Q: An arginine on an exposed strand of a bacterial DNA-deoxyinosine glycosylase faces a cluster of acidic residues on a minibinder. How do the two proteins meet?

Target: MDATATIKRTEGFDPLMCDAPRIVILGTLPGGESLEHREYYYSNSNRIWQVLCLLTGEPMPRNYEQKKTLLAKYHIVLWDYYKSAIRPGSDDRKIKDGIPNDMVAFVRENPTIDTFAINGFGKYKKFGKRILNSISAGLTGKQIRVLRLPETSGANKNHGWGDVQNLANEWNRIFD

Starting binder: MEDYDEDIIISVTEEELEKAKKLAKNPKKLTNKELAKLFKLKGIFEKKELVAEGLEINEENKLVIFYYRELKK

Co-folded model of the target and the binder:
């Protein structure tokens, strides 16, 4: 635990896969509660599960296994842009020395994917360009939509998105 | 990054690449139906009023990126 012990890197998760994936919901890096519990979108304040239930009409999942079943039914993958990064105070705005996940390989290996839903694309404008470049570099012989969606964090109350129905109206595009 | 609503990334043939390059040099406003016909686009372009506000070309990899903004009332 020598020189490397003075630099804290946050490690993200592997993609939460399903058969014949169609839609990738892409975040930045897992939040602190998600890391602690080793579950995507663990925090009760994150509205992604409410949004997905509003869009699909499915009952609200009660545990992570039911959440995974919901995602698989609709061919949704969860992942994040960064494989790892230095993130002081768990603040995505302060991410430094990020190592991105290999989006190129992922897109090539999963030909059924046709949509990337970027959870909070406009939050950090420079971040969005990096995502677009990575997805583009992996594309061969197909079409992919990249949806720029408002973040599902409970803190996001901009433009009426404190009302989960308004947030779901924006997220409905993932099923077009 | 501009405040677009969505982006469409397509792999193009050489013929389509040349069409895209002509559009980039002499931009004109095309409807979604016209763009869909030119580039064989699928999905929401048949159902939703989006306006293509820009495009980016990667000639090496034969890719075109369309930047879209939803028409709002």

A: The binder's first strand pairs with the target's, from Lys142 to that arginine, Arg148. Residues numbered above 100 are always the target's, and the rest named here are the binder's. The structures, and all the effects described, are computed predictions rather than measurements.

Q: The first step is L71P, at a loop leucine with no steady target contact. What happens?

A: It comes out ahead in the prediction and is kept. Pro71 makes no steady contact either, though Glu16 gains a salt bridge with Lys142. Any benefit is presumably indirect.

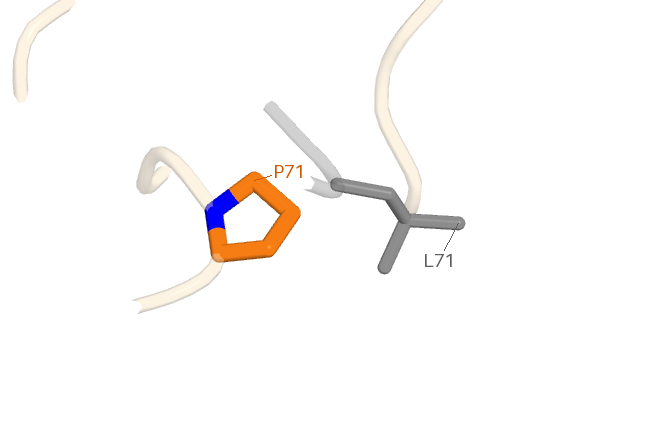
L71P has no target residue near enough to draw; close-ups show old side chains in gray, new ones in orange and target residues in blue. The close-ups each come from a single predicted structure, whose polar contacts are dashed; the description keeps to bonds found in a majority of the models.

Q: What about Y4R with D5E? Tyr4, in a loop, grazes Arg148, and Asp5 pairs its backbone with that residue.

A: The pair is computed to be unfavorable against the best design so far, and is dropped. Salt bridges form from Arg4 to Glu170 and from Glu5 to Arg148, but the backbone pairing at position 5 goes and Arg4 sits near the positive Arg173. Either cost may outweigh the gains.

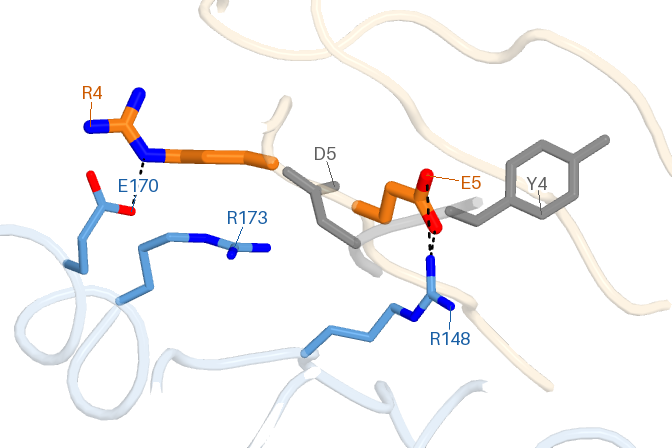
Y4R and D5E with Arg148, Glu170 and Arg173.

Q: Ile10, in the first strand, rests against Gln143. How does I10H fare?

A: It is far less likely to bind, by the model, and no reliable pose emerges. Histidine may support the strand less well than a beta-branched residue, but there are no contacts to check.

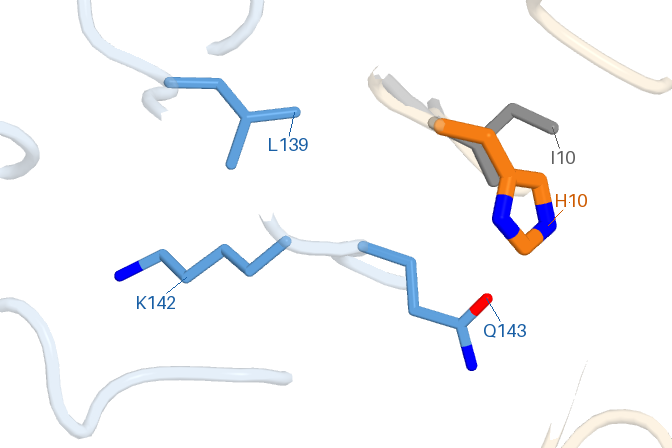
I10H with Leu139, Lys142 and Gln143.

Q: Next come S11Y and Y67A. Ser11 hydrogen-bonds to Gly141 and Lys142, while Tyr67, in the third strand, brushes Lys129 and Leu132.

A: This design falls far behind in the prediction and cannot be placed with confidence. Tyrosine might crowd the target's loop, or alanine might leave a gap in the binder.

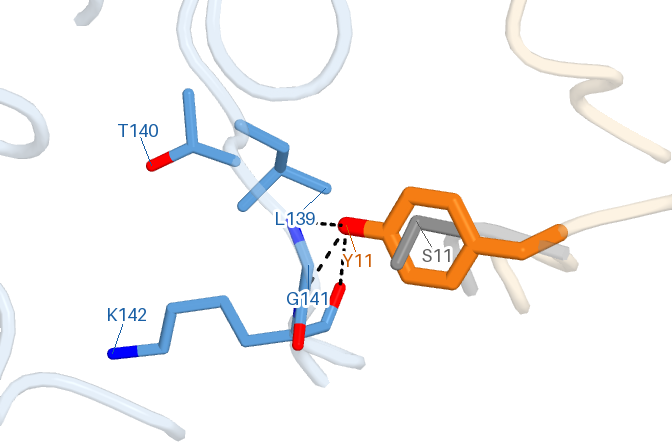
S11Y with Leu139, Thr140, Gly141 and Lys142.

Q: And I8F with F45G? Ile8 lightly touches Ile144 and Arg145, and the loop residue Phe45 lies against Arg145 and Asp176.

A: Together they are computed to be strongly unfavorable, leaving the pose uncertain. Adding bulk to the strand and removing a ring nearby could each disturb the packing around Arg145.

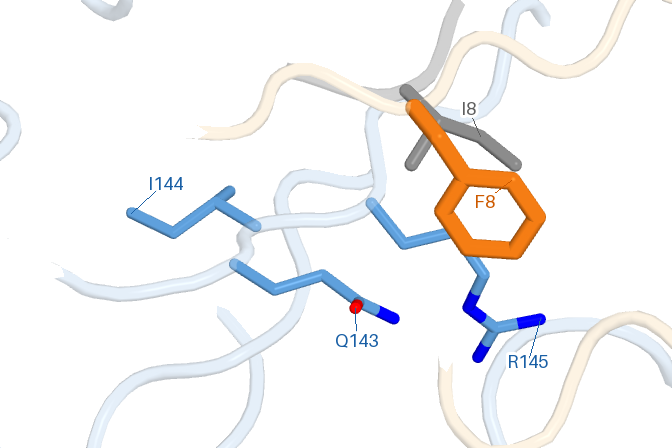
I8F with Gln143, Ile144 and Arg145.

Q: Asp7 touches Leu132 and pairs its backbone with Val146. What does D7F do?

A: It makes the design more likely to bind, by the model, and is carried forward. Phe7 keeps the backbone bond and nestles against Leu132, Val146 and Arg148. A ring probably covers this largely nonpolar patch better than a carboxylate.

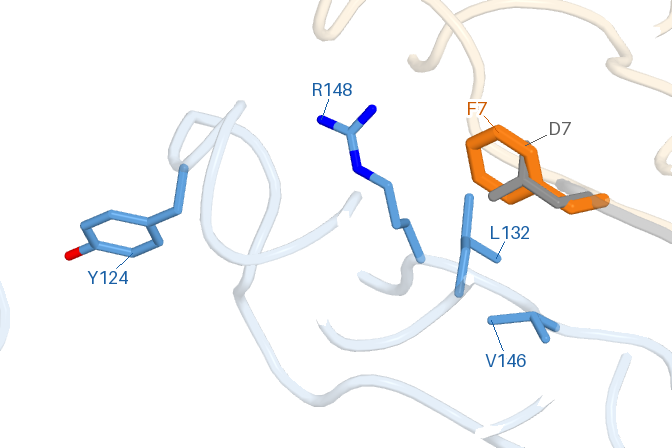
D7F with Tyr124, Leu132, Val146 and Arg148.

Q: E46R and E70K reverse the charges of loop residues that have no steady target contact. What is the result?

A: The pair is computed to be favorable, and both stay. Arg46 forms a salt bridge with Asp176, while Lys70 lands near the like-charged Arg148. The bridge is a plausible reason, though neither mutation is tested alone.

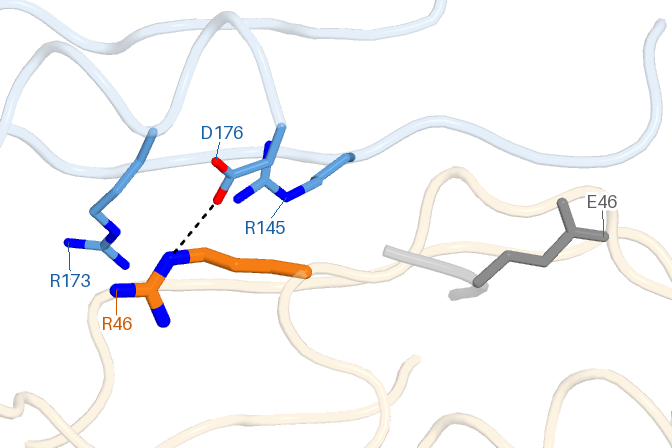
E46R with Arg145, Arg173 and Asp176, the old binder overlaid on the new pose.

Q: Then R46K with L63V? Arg46 has that salt bridge, and Leu63, in the third strand, touches Ser136.

A: The prediction is about level, so the best design so far stands. Lys46 hardly reaches Asp176, and Val63 still meets Ser136. Either the bridge matters little or other shifts, such as Ile9 reaching Leu139, offset its loss.

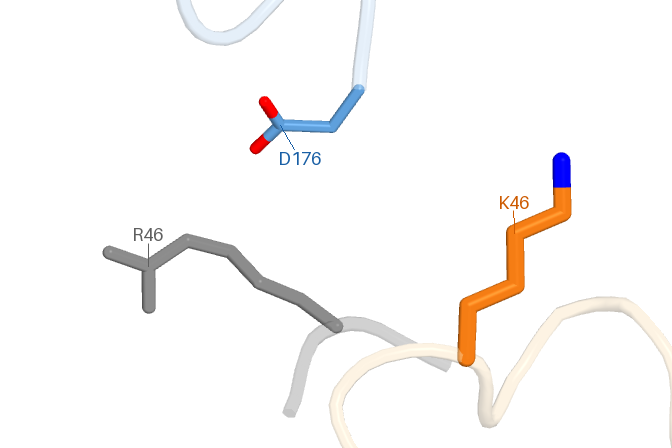
R46K with Asp176, the old binder overlaid on the new pose.

Q: Suppose I10H is combined with S11P. Ile10 now skims Leu139, Lys142 and Gln143, and Ser11 bonds to Gly141 and Lys142.

A: The combination comes out behind in the prediction. His10 hydrogen-bonds to Gln143, and Pro11 leans on Gly141 and Lys142 without serine's hydrogen bonds. Proline's lack of a backbone NH may contribute. The contacts don't explain why this pair holds a pose when I10H alone does not.

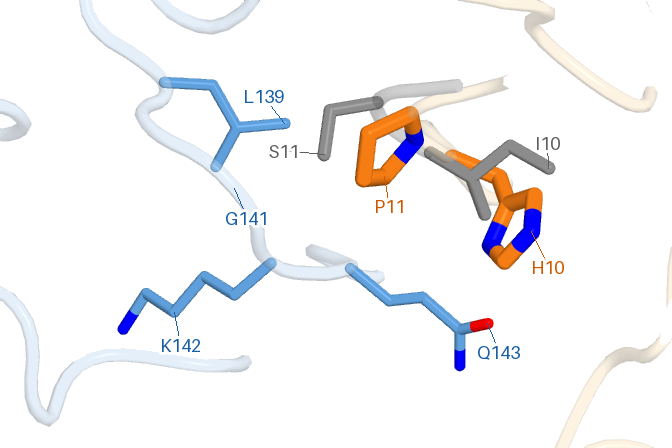
I10H and S11P with Leu139, Gly141, Lys142 and Gln143.

Q: What of S11Q with E16Y? Ser11 has those same bonds, and Glu16, in the first helix, forms a salt bridge with Lys142.

A: By the model, this version is much less likely to bind. Gln11 keeps the backbone pairing with Lys142 but loses the bond to Gly141, and Tyr16 finds no steady partner. Both losses could loosen this end of the interface.

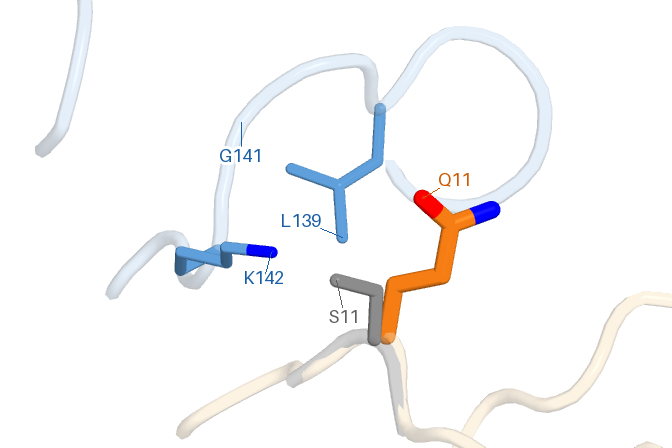
S11Q with Leu139, Gly141 and Lys142.

Q: How about D5N with L63E? Asp5 pairs with Arg148, forms a salt bridge with Arg173 and sits near Glu170; Leu63 touches Ser136.

A: That step is computed to be unfavorable. Asn5 keeps the pairing but gives up the bridge, and Glu63 hydrogen-bonds to Ser136. The lost charge attraction, or a new charge near the target's nonpolar residues, may be responsible.

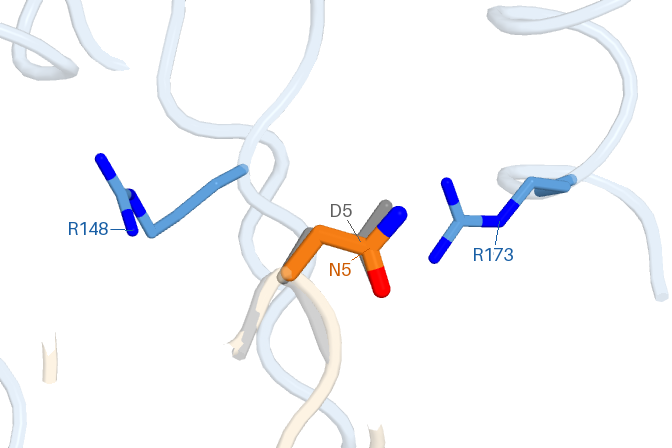
D5N with Arg148 and Arg173.

Q: Now E6G with F7E. Glu6 forms salt bridges with Arg145 and Arg173 and touches Leu147; Phe7 covers Leu132, Val146 and Arg148.

A: The prediction puts this far behind, with no dependable pose. Glycine removes the acid and makes the strand more flexible, while glutamate replaces the ring, so the middle of the interface probably loses its hold.

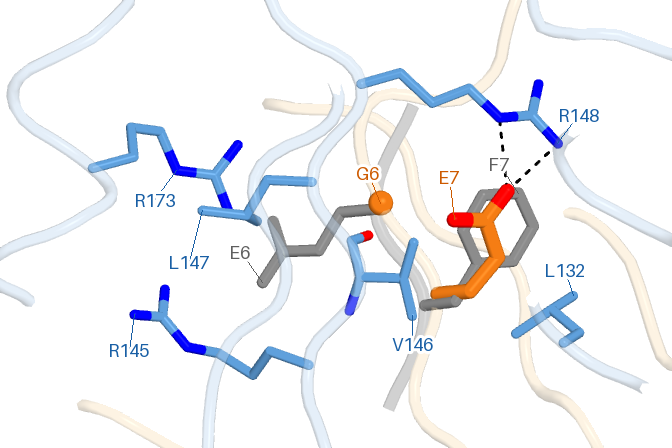
E6G and F7E with Leu132, Arg145, Val146, Leu147, Arg148 and Arg173.

Q: Tyr4 now has a backbone hydrogen bond to Arg148. Does Y4F change anything?

A: The computed outcome is essentially unchanged, and tyrosine stays. Phe4 makes the same bond, suggesting that the hydroxyl adds little.

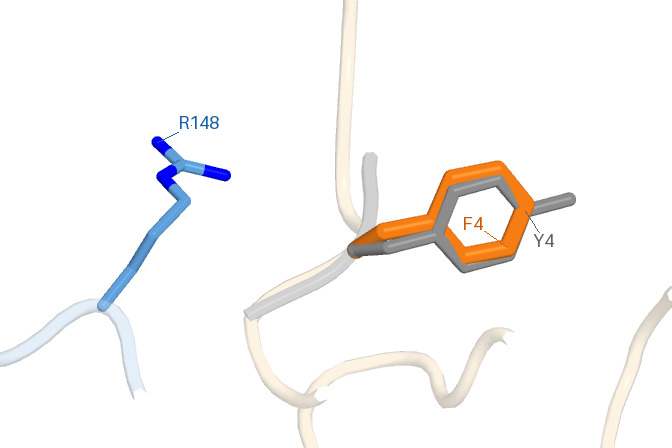
Y4F with Arg148.

Q: What does F7E do alone, replacing the ring that lies on Leu132, Val146 and Arg148?

A: It comes out behind in the prediction. Glu7 keeps its backbone pairing, hydrogen-bonds to Tyr124 and forms a salt bridge with Arg148, yet these apparently cannot replace the ring's packing. The setback is smaller than with E6G included, which suggests Glu6 matters too.

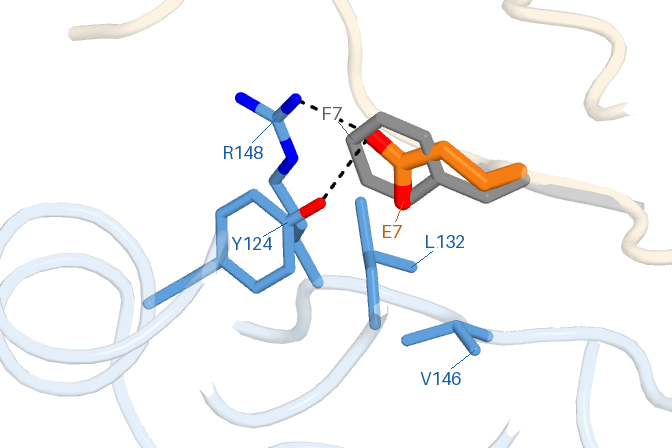
F7E with Tyr124, Leu132, Val146 and Arg148.

Q: And D5G with F7I? Asp5 engages Arg148 and Arg173, and Phe7 still spans Leu132, Val146 and Arg148.

A: Binding is less likely, by the model. Both backbone pairings survive, but Gly5 has no salt bridge and Ile7 packs only against Leu132. Being nonpolar may not be enough at position 7, although the glycine could also account for the drop.

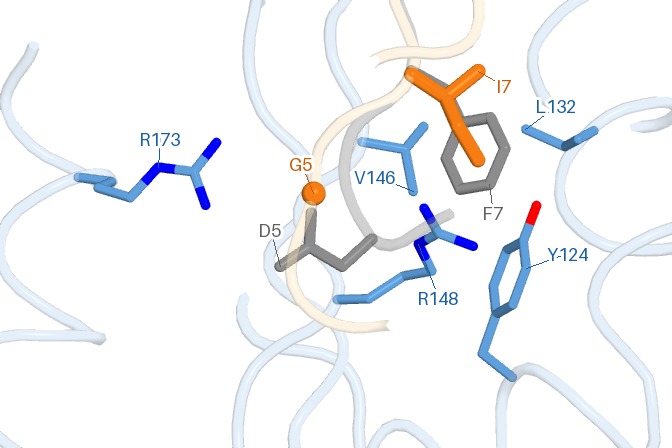
D5G and F7I with Tyr124, Leu132, Val146, Arg148 and Arg173.

Q: Consider N61L with L63V. Asn61, in a loop, has no steady target contact, and Leu63 touches Ser136.

A: These come out ahead in the prediction and are kept. Leu61 settles onto Ser136 and Ala137, Val63 stays on Ser136, and Ile9 reaches Leu139, although the Glu16 salt bridge goes. Wider coverage of the target's helix may explain the gain, but neither mutation is isolated.

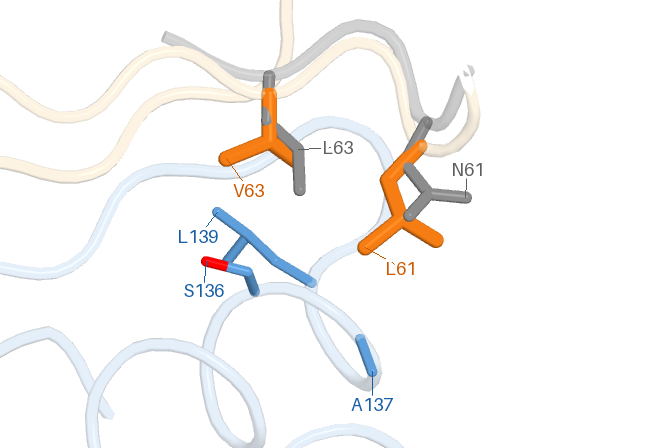
N61L and L63V with Ser136, Ala137 and Leu139.

Q: Which design is best overall?

A: The one carrying D7F, E46R, N61L, L63V, E70K and L71P. It comes out far ahead of the start in the prediction, with a confidently modelled interface.

Final binder: MEDYDEFIIISVTEEELEKAKKLAKNPKKLTNKELAKLFKLKGIFRKKELVAEGLEINEELKVVIFYYRKPKK

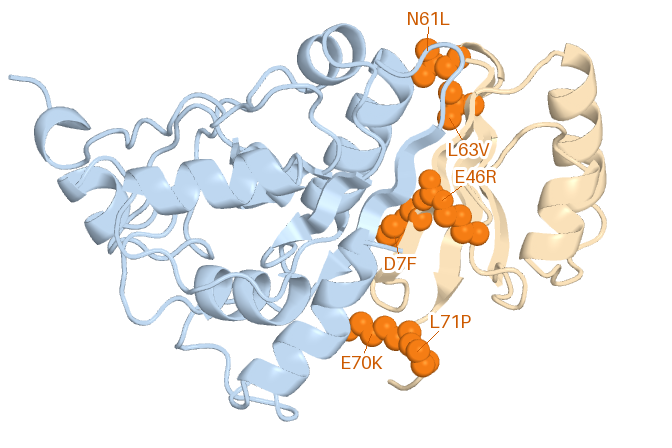
The final complex, with the target in pale blue, the binder in pale orange and the side chains that differ from the start as orange spheres.

Q: What does this target want from a binder?

A: The predictions favor a strand whose positions 5, 7, 9 and 11 pair with the backbone of Arg148, Val146, Ile144 and Lys142. Along it, they favor acids at 5 and 6 facing Arg173 and Arg145, an aromatic ring at 7, isoleucines at 8 to 10, and a small serine at 11 bonding to Gly141. Around it, they lean toward nonpolar residues at 61 and 63 against the helix at Ser136, and positive charge near Asp176, where Lys47 holds the salt bridge in the final design.

They disfavor an acid at 7 and histidine at 10. On the weaker evidence of paired mutations, they also disfavor glycine in the strand, larger residues or proline at 11, and trading backbone pairing or packing for extra salt bridges.